A glutamate in a loop of 8-oxo-dGTP diphosphatase gave this site an acidic spot, close to a run of small and nonpolar residues. The binder was an antibody Fv. All structures and binding outcomes here were computed, not measured.

Target: MFCEYASHQQKNQLALSAMTKSVACAIIQNDVGQILIGQRQEEGSLPGYWEFPGGGVEPGELPRQAVIREVEEELGVRGVLKAEAEIITIDPRFKLHFFEVTISETPEALYHQELRWVWPKELHDFKMPPGDEPVLQRLAQEALPD

Starting Fv: VH: QVQLQESGPGLVKPSETLSLTCTVSGFSVGSEWWHWVRQAPGKGLEWLGVIRPKGKTRYNTPFTSRLTISVDTSKNQFSLKLSSVTAADTAVYYCARMDTTNLDHWGQGTLVTVSS VL: EIVLTQSPDFQSVTPKEKVTITCRASQSLLIFIHWYQQKPDQSPKLLIKHASTLESGIPSRFSGSGSGTDFTLTINSLEAEDAATYYCQQAFYNPATFGQGTKLEIK

Structure prediction before any mutation:
Amino acid sequence: MFCEYASHQQKNQLALSAMTKSVACAIIQNDVGQILIGQRQEEGSLPGYWEFPGGGVEPGELPRQAVIREVEEELGVRGVLKAEAEIITIDPRFKLHFFEVTISETPEALYHQELRWVWPKELHDFKMPPGDEPVLQRLAQEALPD
Amino acid sequence: QVQLQESGPGLVKPSETLSLTCTVSGFSVGSEWWHWVRQAPGKGLEWLGVIRPKGKTRYNTPFTSRLTISVDTSKNQFSLKLSSVTAADTAVYYCARMDTTNLDHWGQGTLVTVSS
Amino acid sequence: EIVLTQSPDFQSVTPKEKVTITCRASQSLLIFIHWYQQKPDQSPKLLIKHASTLESGIPSRFSGSGSGTDFTLTINSLEAEDAATYYCQQAFYNPATFGQGTKLEIK
């Protein structure tokens, strides 16, 4: 579904409801190929679900800028954009932009309840937003055998 | 195939603890989100709480001081304890599995009566 | 917490007719509303998930629609076995909540 759906910006989004809303999500892999996910807080939507780090694109911001900003805000580390992976359209007014991002420092759970490095083939063991399913399948198919 | 079965005493005295167990087959209890829901006679459905992987729990606000949900992975079961019961706790109690915010598998339900 | 208000509370209907049941949420749930059927002395059974997705094994006469705050369950040609109480449910926000229920009786 989304990595920051119905974020803290929801009250300001009422004035922008007629525009396409974009969310930028970071696919972050470590040296061994594990992927970073974070557990959503109990306040807000999809409580306790796991997600890729990310958030809403702000006015005047490009999705690639948003993903780097969100990595810094949520994980406390600088991210470097490696590639734009794909765009998933949830409904006519809502898009998810997935980017491959590298980090070189240890991430901190500044926003999420918990951070976890997981093998791509294990992602389906976690409750994740339904909109992420195409990305989960691709990551699991591209993973090398352990 | 996932199957759920509630078990426990059908009669509990006021002020005592209501204790129920849900036995799960066809799936590992440690990997899913398990819920308790109850229904007083002639009334609607009331969500009680959830237990998630690693024993993480969340309870509905009226029950936070009285409700404990726990898991026993060796028996593939999860359980409900509701302390200090009154007649208002008389209900059919259901266990259920959560898919993506929907409860796709339910136990058959067990009636618990709170009476002297 | 999210309040789900169903309408009507009760309806007596003739077989083969169309029935519409509504569920209104106190704030947007996007598509994360689910519908259950409960027959007397039985556990609830999931009919429709995510507003409009029919659960496997459920007859095609059942359908769901809506997004945001307003959701509808439709039974296009009522069968006698559809006499039951119907509930909408959400767990998009904590705590999970159910609508108060809609009881259908078949003449």
């Amino acid at each position: 579904m989304f990595c920051e759906y119905a974020s803290h910006q929801q009250k300001n989004q009422l004035a922008l409801s007629a525009m396409t809303k974009s969310v930028a999500c970071a696919i972050i892999q470590n040296d061994v190929g594990q992927i970073l996910i974070g557990q959503r807080q109990e306040e807000g939507s999809l409580p306790g679900y796991w997600e890729f780090p990310g958030g809403g694109v702000e006015p005047g911001e490009l999705p690639r800028q948003a993903v780097i900003r969100e990595v810094e805000e949520e994980l406390g580390v600088r991210g470097v954009l490696k590639a734009e992976a794909e765009i998933i359209t949830i409904d006519p007014r809502f898009k998810l932009h997935f980017f491959e991002v590298t980090i070189s420092e240890t991430p901190e759970a500044l926003y999420h309840q918990e951070l976890r490095w997981v093998w791509p083939k294990e992602l389906h063991d976690f409750k994740m937003p339904p909109g992420d399913e195409p990305v989960l399948q691709r990551l699991a198919q591209e993973a090398l055998p352990d | 195939q996932v199957q759920l079965q509630e078990s426990g005493p059908g009669l509990v005295k006021p002020s005592e603890t209501l204790s129920l167990t849900c036995t799960v087959s066809g799936f590992s209890v440690g990997s899913e989100w398990w819920h308790w829901v109850r229904q007083a006679p002639g009334k609607g459905l009331e969500w009680l709480g959830v237990i998630r992987p690693k024993g993480k729990t969340r309870y509905n606000t009226p029950f936070t001081s009285r409700l404990t949900i726990s898991v026993d992975t060796s028996k593939n079961q999860f359980s409900l304890k509701l302390s200090s019961v009154t007649a208002a706790d008389t209900a059919v109690y259901y266990c259920a599995r959560m898919d993506t915010t929907n409860l796709d598998h339910w136990g058959q339900g067990t009636l618990v009566t709170v009476s002297s | 917490e999210i309040v789900l208000t169903q309408s009507p509370d009760f309806q007596s209907v003739t077989p083969k007719e169309k029935v519409t049941i509504t569920c209104r949420a106190s704030q947007s749930l996007l598509i994360f509303i689910h519908w259950y059927q409960q027959k007397p002395d039985q556990s609830p059974k999931l009919l429709i998930k995510h507003a409009s997705t029919l659960e496997s094994g459920i007859p095609s006469r059942f359908s769901g629609s809506g997004s945001g705050t307003d959701f509808t369950l439709t039974i296009n040609s009522l069968e006698a076995e559809d006499a039951a109480t119907y509930y909408c449910q959400q767990a998009f926000y904590n705590p999970a909540t159910f609508g108060q229920g809609t009881k259908l009786e078949i003449k």

Numbering is sequential along each chain, not Kabat. At the start, that glutamate, target Glu42, formed a salt bridge with VH Arg52. CDR-H1 and CDR-H3 gathered around target Tyr49 and Lys127, while CDR-L3 lay along the target loop from Gly44 to Pro47. Each variant was built on and compared with the template, meaning the best design so far.

The predicted outcome of VL F92H was a greatly destabilized complex. In CDR-L3, Phe92 had rested against target Tyr5, Ser45 and Leu46, with a backbone hydrogen bond to Leu46. The variant could not be placed reliably; histidine was perhaps too polar for that patch.

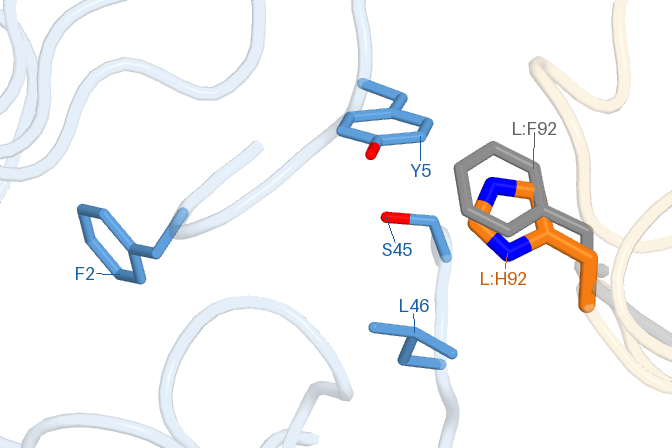
VL F92H, with the old side chain gray, the new one orange, and target Phe2, Tyr5, Ser45 and Leu46 blue. Here and below, any dashes link polar atoms that lie close in one sampled model; the description keeps to bonds found in a majority of the models.

With VH R52F in place, predicted binding fell steeply. Phenylalanine at this CDR-H2 position could offer target Glu42 neither a charge nor a hydrogen bond, which may be why no dependable pose emerged.

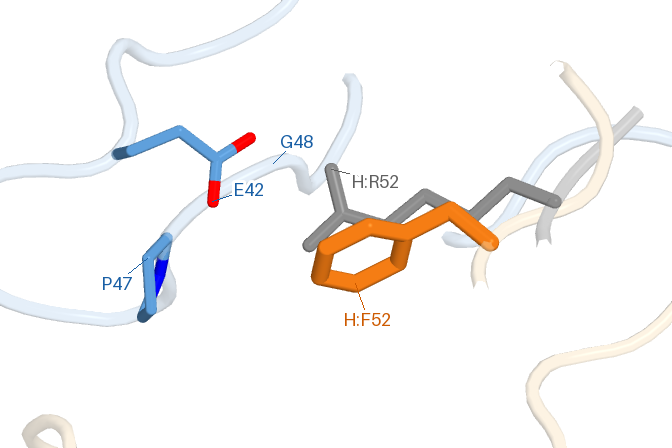
VH R52F beside target Glu42, Pro47 and Gly48.

The VL Y93F variant was predicted to bind on par with the template. Either ring at this CDR-L3 position lay against target Gly44 and Ser45, so the hydroxyl looked dispensable. New contacts elsewhere, VL Leu30 with target Phe2 and VL Ser67 with target Arg93, brought no net gain.

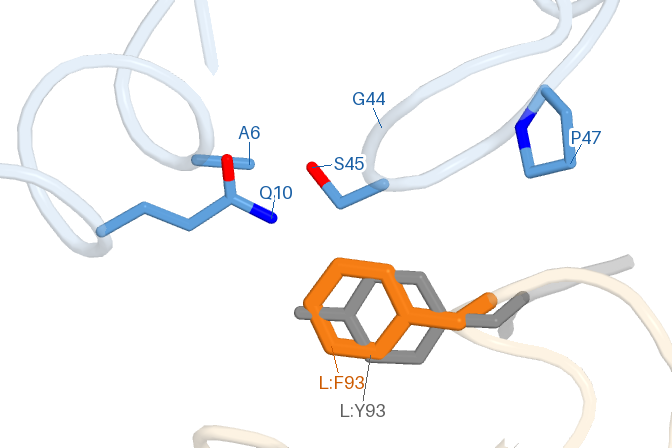
VL Y93F with target Gly44, Ser45 and Pro47.

VH R52Y on the binder took computed binding down versus the template. Tyrosine leaned on target Glu42 and hydrogen-bonded to it, but the salt bridge was gone. VH Arg58 also replaced VL Asn94 in bonding to that glutamate's backbone. A neutral donor seemed only a partial substitute for arginine.

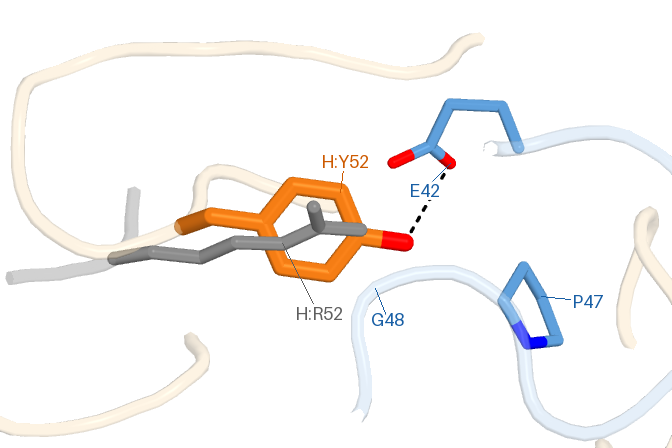
VH R52Y near target Glu42, Pro47 and Gly48.

It seemed that VL Y93P left predicted affinity far lower. No trustworthy pose was found. Proline removed the ring covering target Gly44 and Ser45, and its constrained backbone may also have distorted CDR-L3.

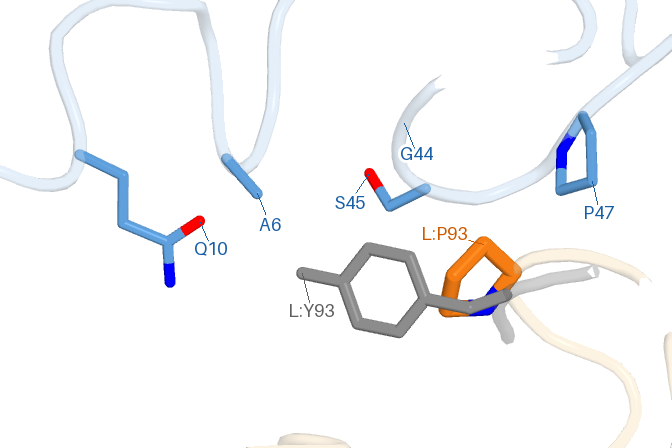
VL Y93P laid onto the template's pose, with target Gly44, Ser45 and Pro47.

The modelled outcome of VL F92S was a much less stable complex. The variant had no convincing placement, and serine was probably too small and polar to replace phenylalanine against target Ser45 and Leu46.

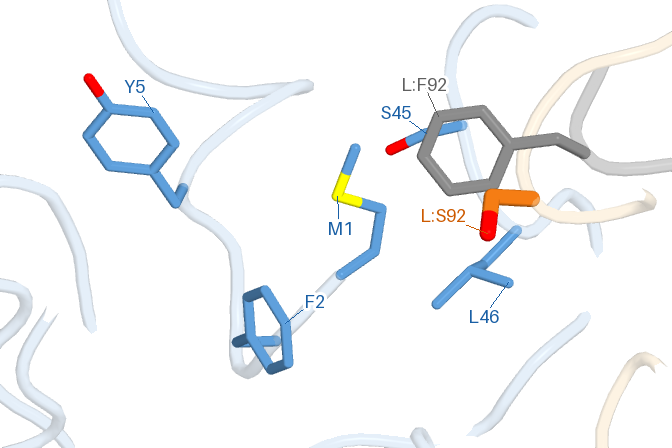
VL F92S with target Tyr5, Ser45 and Leu46.

With VH K54D in place, predicted binding rose. In CDR-H2, Lys54 had formed a salt bridge with target Glu114 but also pressed against the like-charged target Arg116. Aspartate made neither contact and only grazed target Gln39, while VL Ser67 gained a hydrogen bond to target Arg93. Relieving the repulsion apparently outweighed losing the salt bridge. This variant became the template.

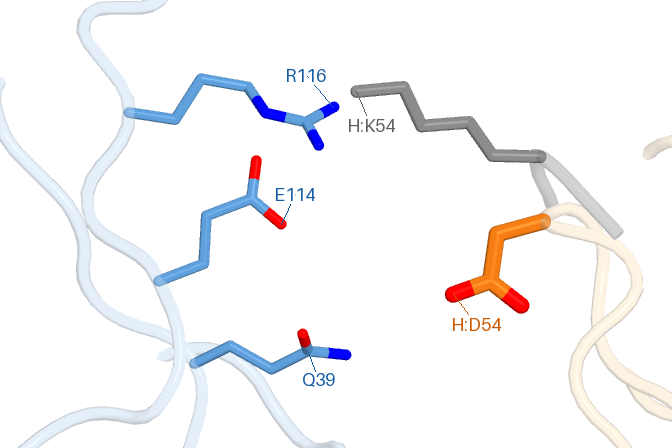
VH K54D among target Gln39, Glu114 and Arg116.

For the VL N94L variant, modelled binding was stronger than the template's. Both side chains at this CDR-L3 position sat against target Pro47, but leucine plausibly suited the nonpolar ring better. Elsewhere, VH Lys56 replaced VH Arg58 in a salt bridge with target Glu42, VH Thr100 gained a backbone hydrogen bond to target Tyr49, and VL His50 met target Pro130. VH Arg52 lost a hydrogen bond to the backbone of target Pro47. The edit was carried forward with K54D.

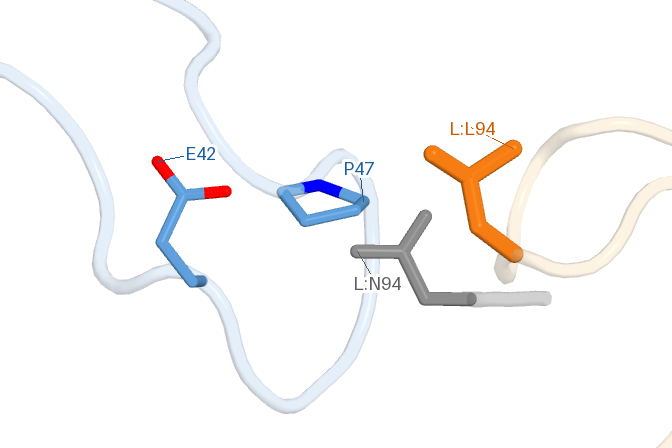
VL N94L beside target Glu42 and Pro47.

VH R52M sent predicted binding far below the new template's. Methionine found no lasting contact, and target Glu42 lost its salt bridges to both VH Arg52 and VH Lys56. A long side chain without the charge was evidently not enough.

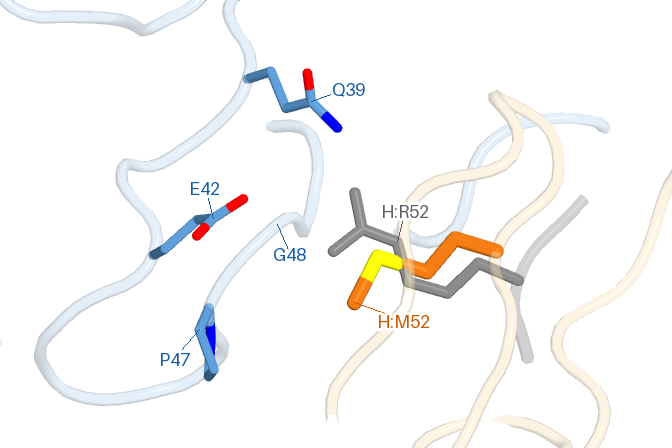
VH R52M with target Gln39, Glu42, Pro47 and Gly48.

VL F92M appeared to leave computed affinity where it was. Methionine kept the packing against target Ser45 and Leu46 and the backbone hydrogen bond to Leu46. That suggested the position needed hydrophobic bulk more than an aromatic ring.

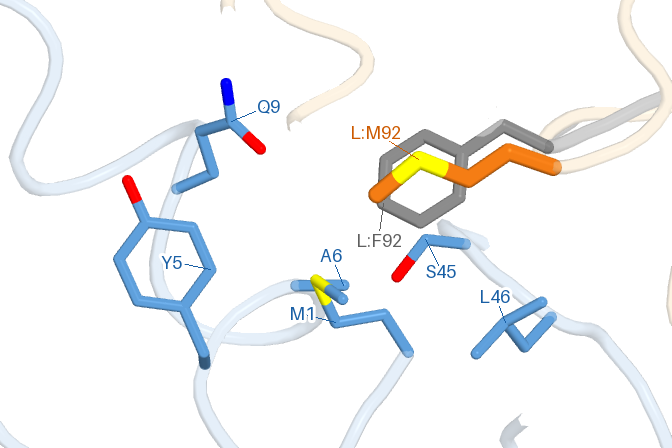
VL F92M near target Tyr5, Ser45 and Leu46.

The predicted outcome of VL Q27H was essentially unchanged stability of the complex. Neither glutamine nor histidine at this CDR-L1 position engaged the target consistently.

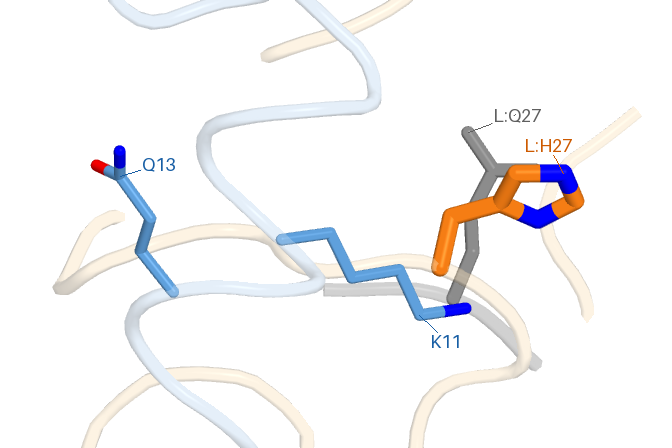
VL Q27H with target Lys11 and Gln13.

With VH R52S in place, modelled binding fell sharply. Serine lost the salt bridge to target Glu42 and held no contact of its own, and the Fv shifted. Backbone hydrogen bonds from VH Met98 and Asp99 to target Lys127 disappeared, as did the one from VH Thr100 to target Tyr49. Target Lys127 gained a salt bridge with VH Glu32 but also came near the like-charged VH Arg97. The original arginine may therefore have helped position the whole Fv.

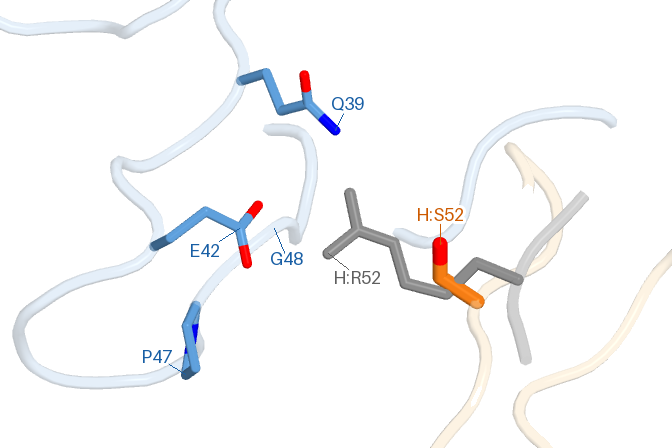
VH R52S near target Gln39, Glu42, Pro47 and Gly48.

The VL Y93S variant was predicted to bind more weakly than the template. Where tyrosine had covered target Gly44 and Ser45, serine merely brushed them and Pro47. Target Leu46 also traded its contact with VL Phe92 for one with VL Phe32. A broad ring probably suited this stretch because its small residues left the backbone accessible.

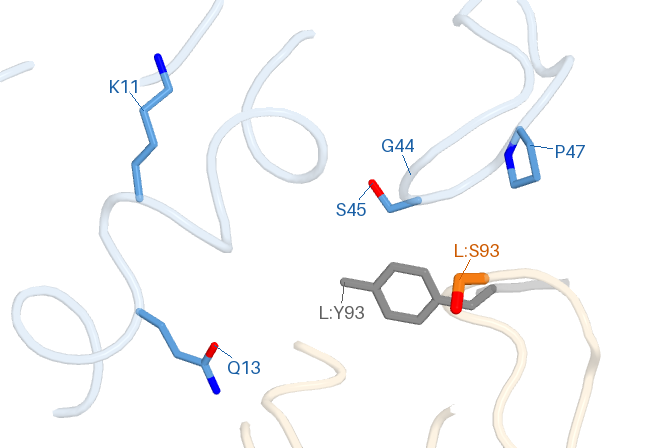
VL Y93S beside target Gly44, Ser45 and Pro47.

VL I31L kept computed binding flat versus the template. In CDR-L1, isoleucine had touched target Phe2 and Ile90, whereas leucine touched target Asp91 and Phe94, apparently an even trade.

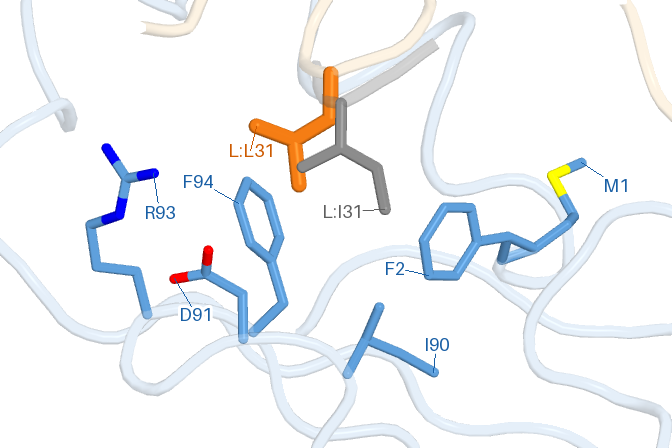
VL I31L among target Phe2, Ile90, Asp91 and Phe94.

It seemed that VL F92Y left expected affinity about the same. Tyrosine preserved the packing on target Ser45 and Leu46 and the backbone hydrogen bond, so its hydroxyl was accommodated without evident benefit.

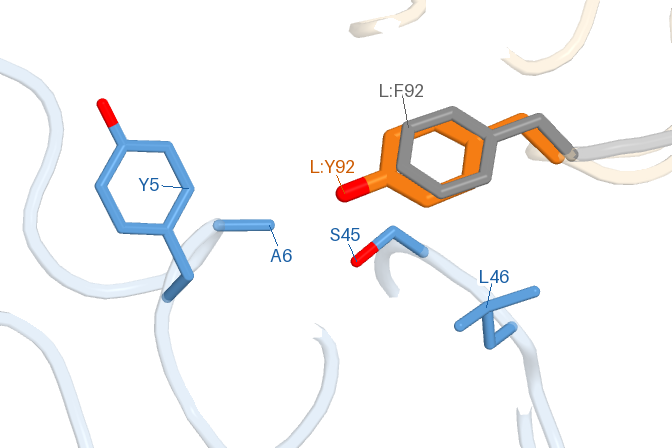
VL F92Y with target Tyr5, Ala6, Ser45 and Leu46.

The computed outcome of VH M98E was a more stable complex. In CDR-H3, Met98 had offered only a backbone hydrogen bond to target Lys127. Glutamate kept it and added a hydrogen bond to target Tyr49, whose hydroxyl was a natural partner for a carboxylate, although VH Thr100 lost its backbone bond to that tyrosine. Salt bridges returned between VH Glu32 and target Lys127 and between VH Arg58 and target Glu42, and VH Arg52 regained its bond to the backbone of target Pro47. These changes may have shared the credit. This variant became the template.

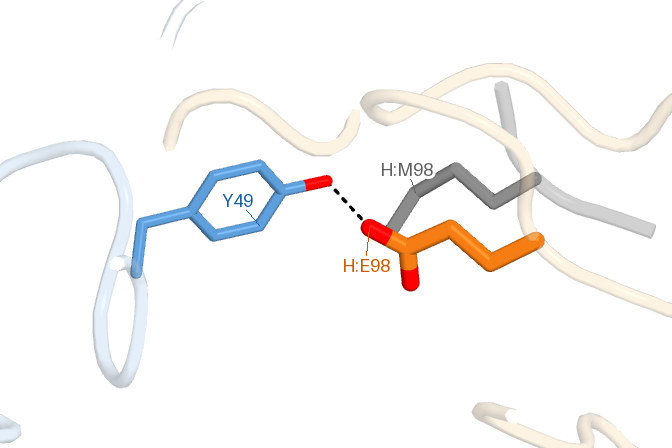
VH M98E beside target Tyr49.

With VL S28N in place, predicted binding stayed level. Serine at this CDR-L1 position had made no persistent contact, and asparagine only skimmed target Gln9, so the template was unchanged.

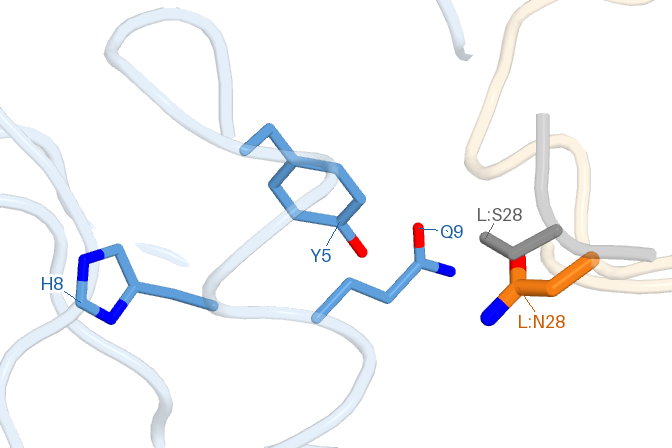
VL S28N near target Tyr5, His8 and Gln9.

The best design overall carried VH K54D/M98E and VL N94L. It was predicted to bind far better than the starting Fv, and its interface was modelled with confidence.

Final Fv: VH: QVQLQESGPGLVKPSETLSLTCTVSGFSVGSEWWHWVRQAPGKGLEWLGVIRPDGKTRYNTPFTSRLTISVDTSKNQFSLKLSSVTAADTAVYYCAREDTTNLDHWGQGTLVTVSS VL: EIVLTQSPDFQSVTPKEKVTITCRASQSLLIFIHWYQQKPDQSPKLLIKHASTLESGIPSRFSGSGSGTDFTLTINSLEAEDAATYYCQQAFYLPATFGQGTKLEIK

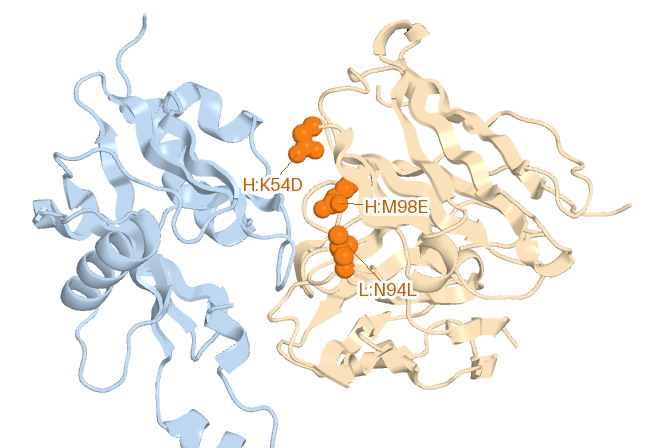
The whole final complex, with the target pale blue, the binder pale orange, and the side chains of VH K54D/M98E and VL N94L as orange spheres.

For a binder against this site, the predictions favored positive charge around target Glu42, above all arginine at VH 52, with VH Lys56 and Arg58 alongside. That preference did not extend to VH 54, where aspartate did better than a lysine crowding target Arg116. Around target Tyr49 and Lys127, they favored glutamate at VH 98 as a hydrogen-bond acceptor, amid packing from VH Trp33, a salt bridge from VH Glu32 and bonds from the CDR-H3 backbone.

Along the target loop from Gly44 to Pro47, the predictions favored substantial, mostly nonpolar side chains: phenylalanine, tyrosine or methionine at VL 92, an aromatic ring at VL 93, and leucine at VL 94. The CDR-L1 edits made little difference. The choices to avoid were uncharged replacements for VH Arg52, histidine or serine at VL 92, and serine or especially proline at VL 93.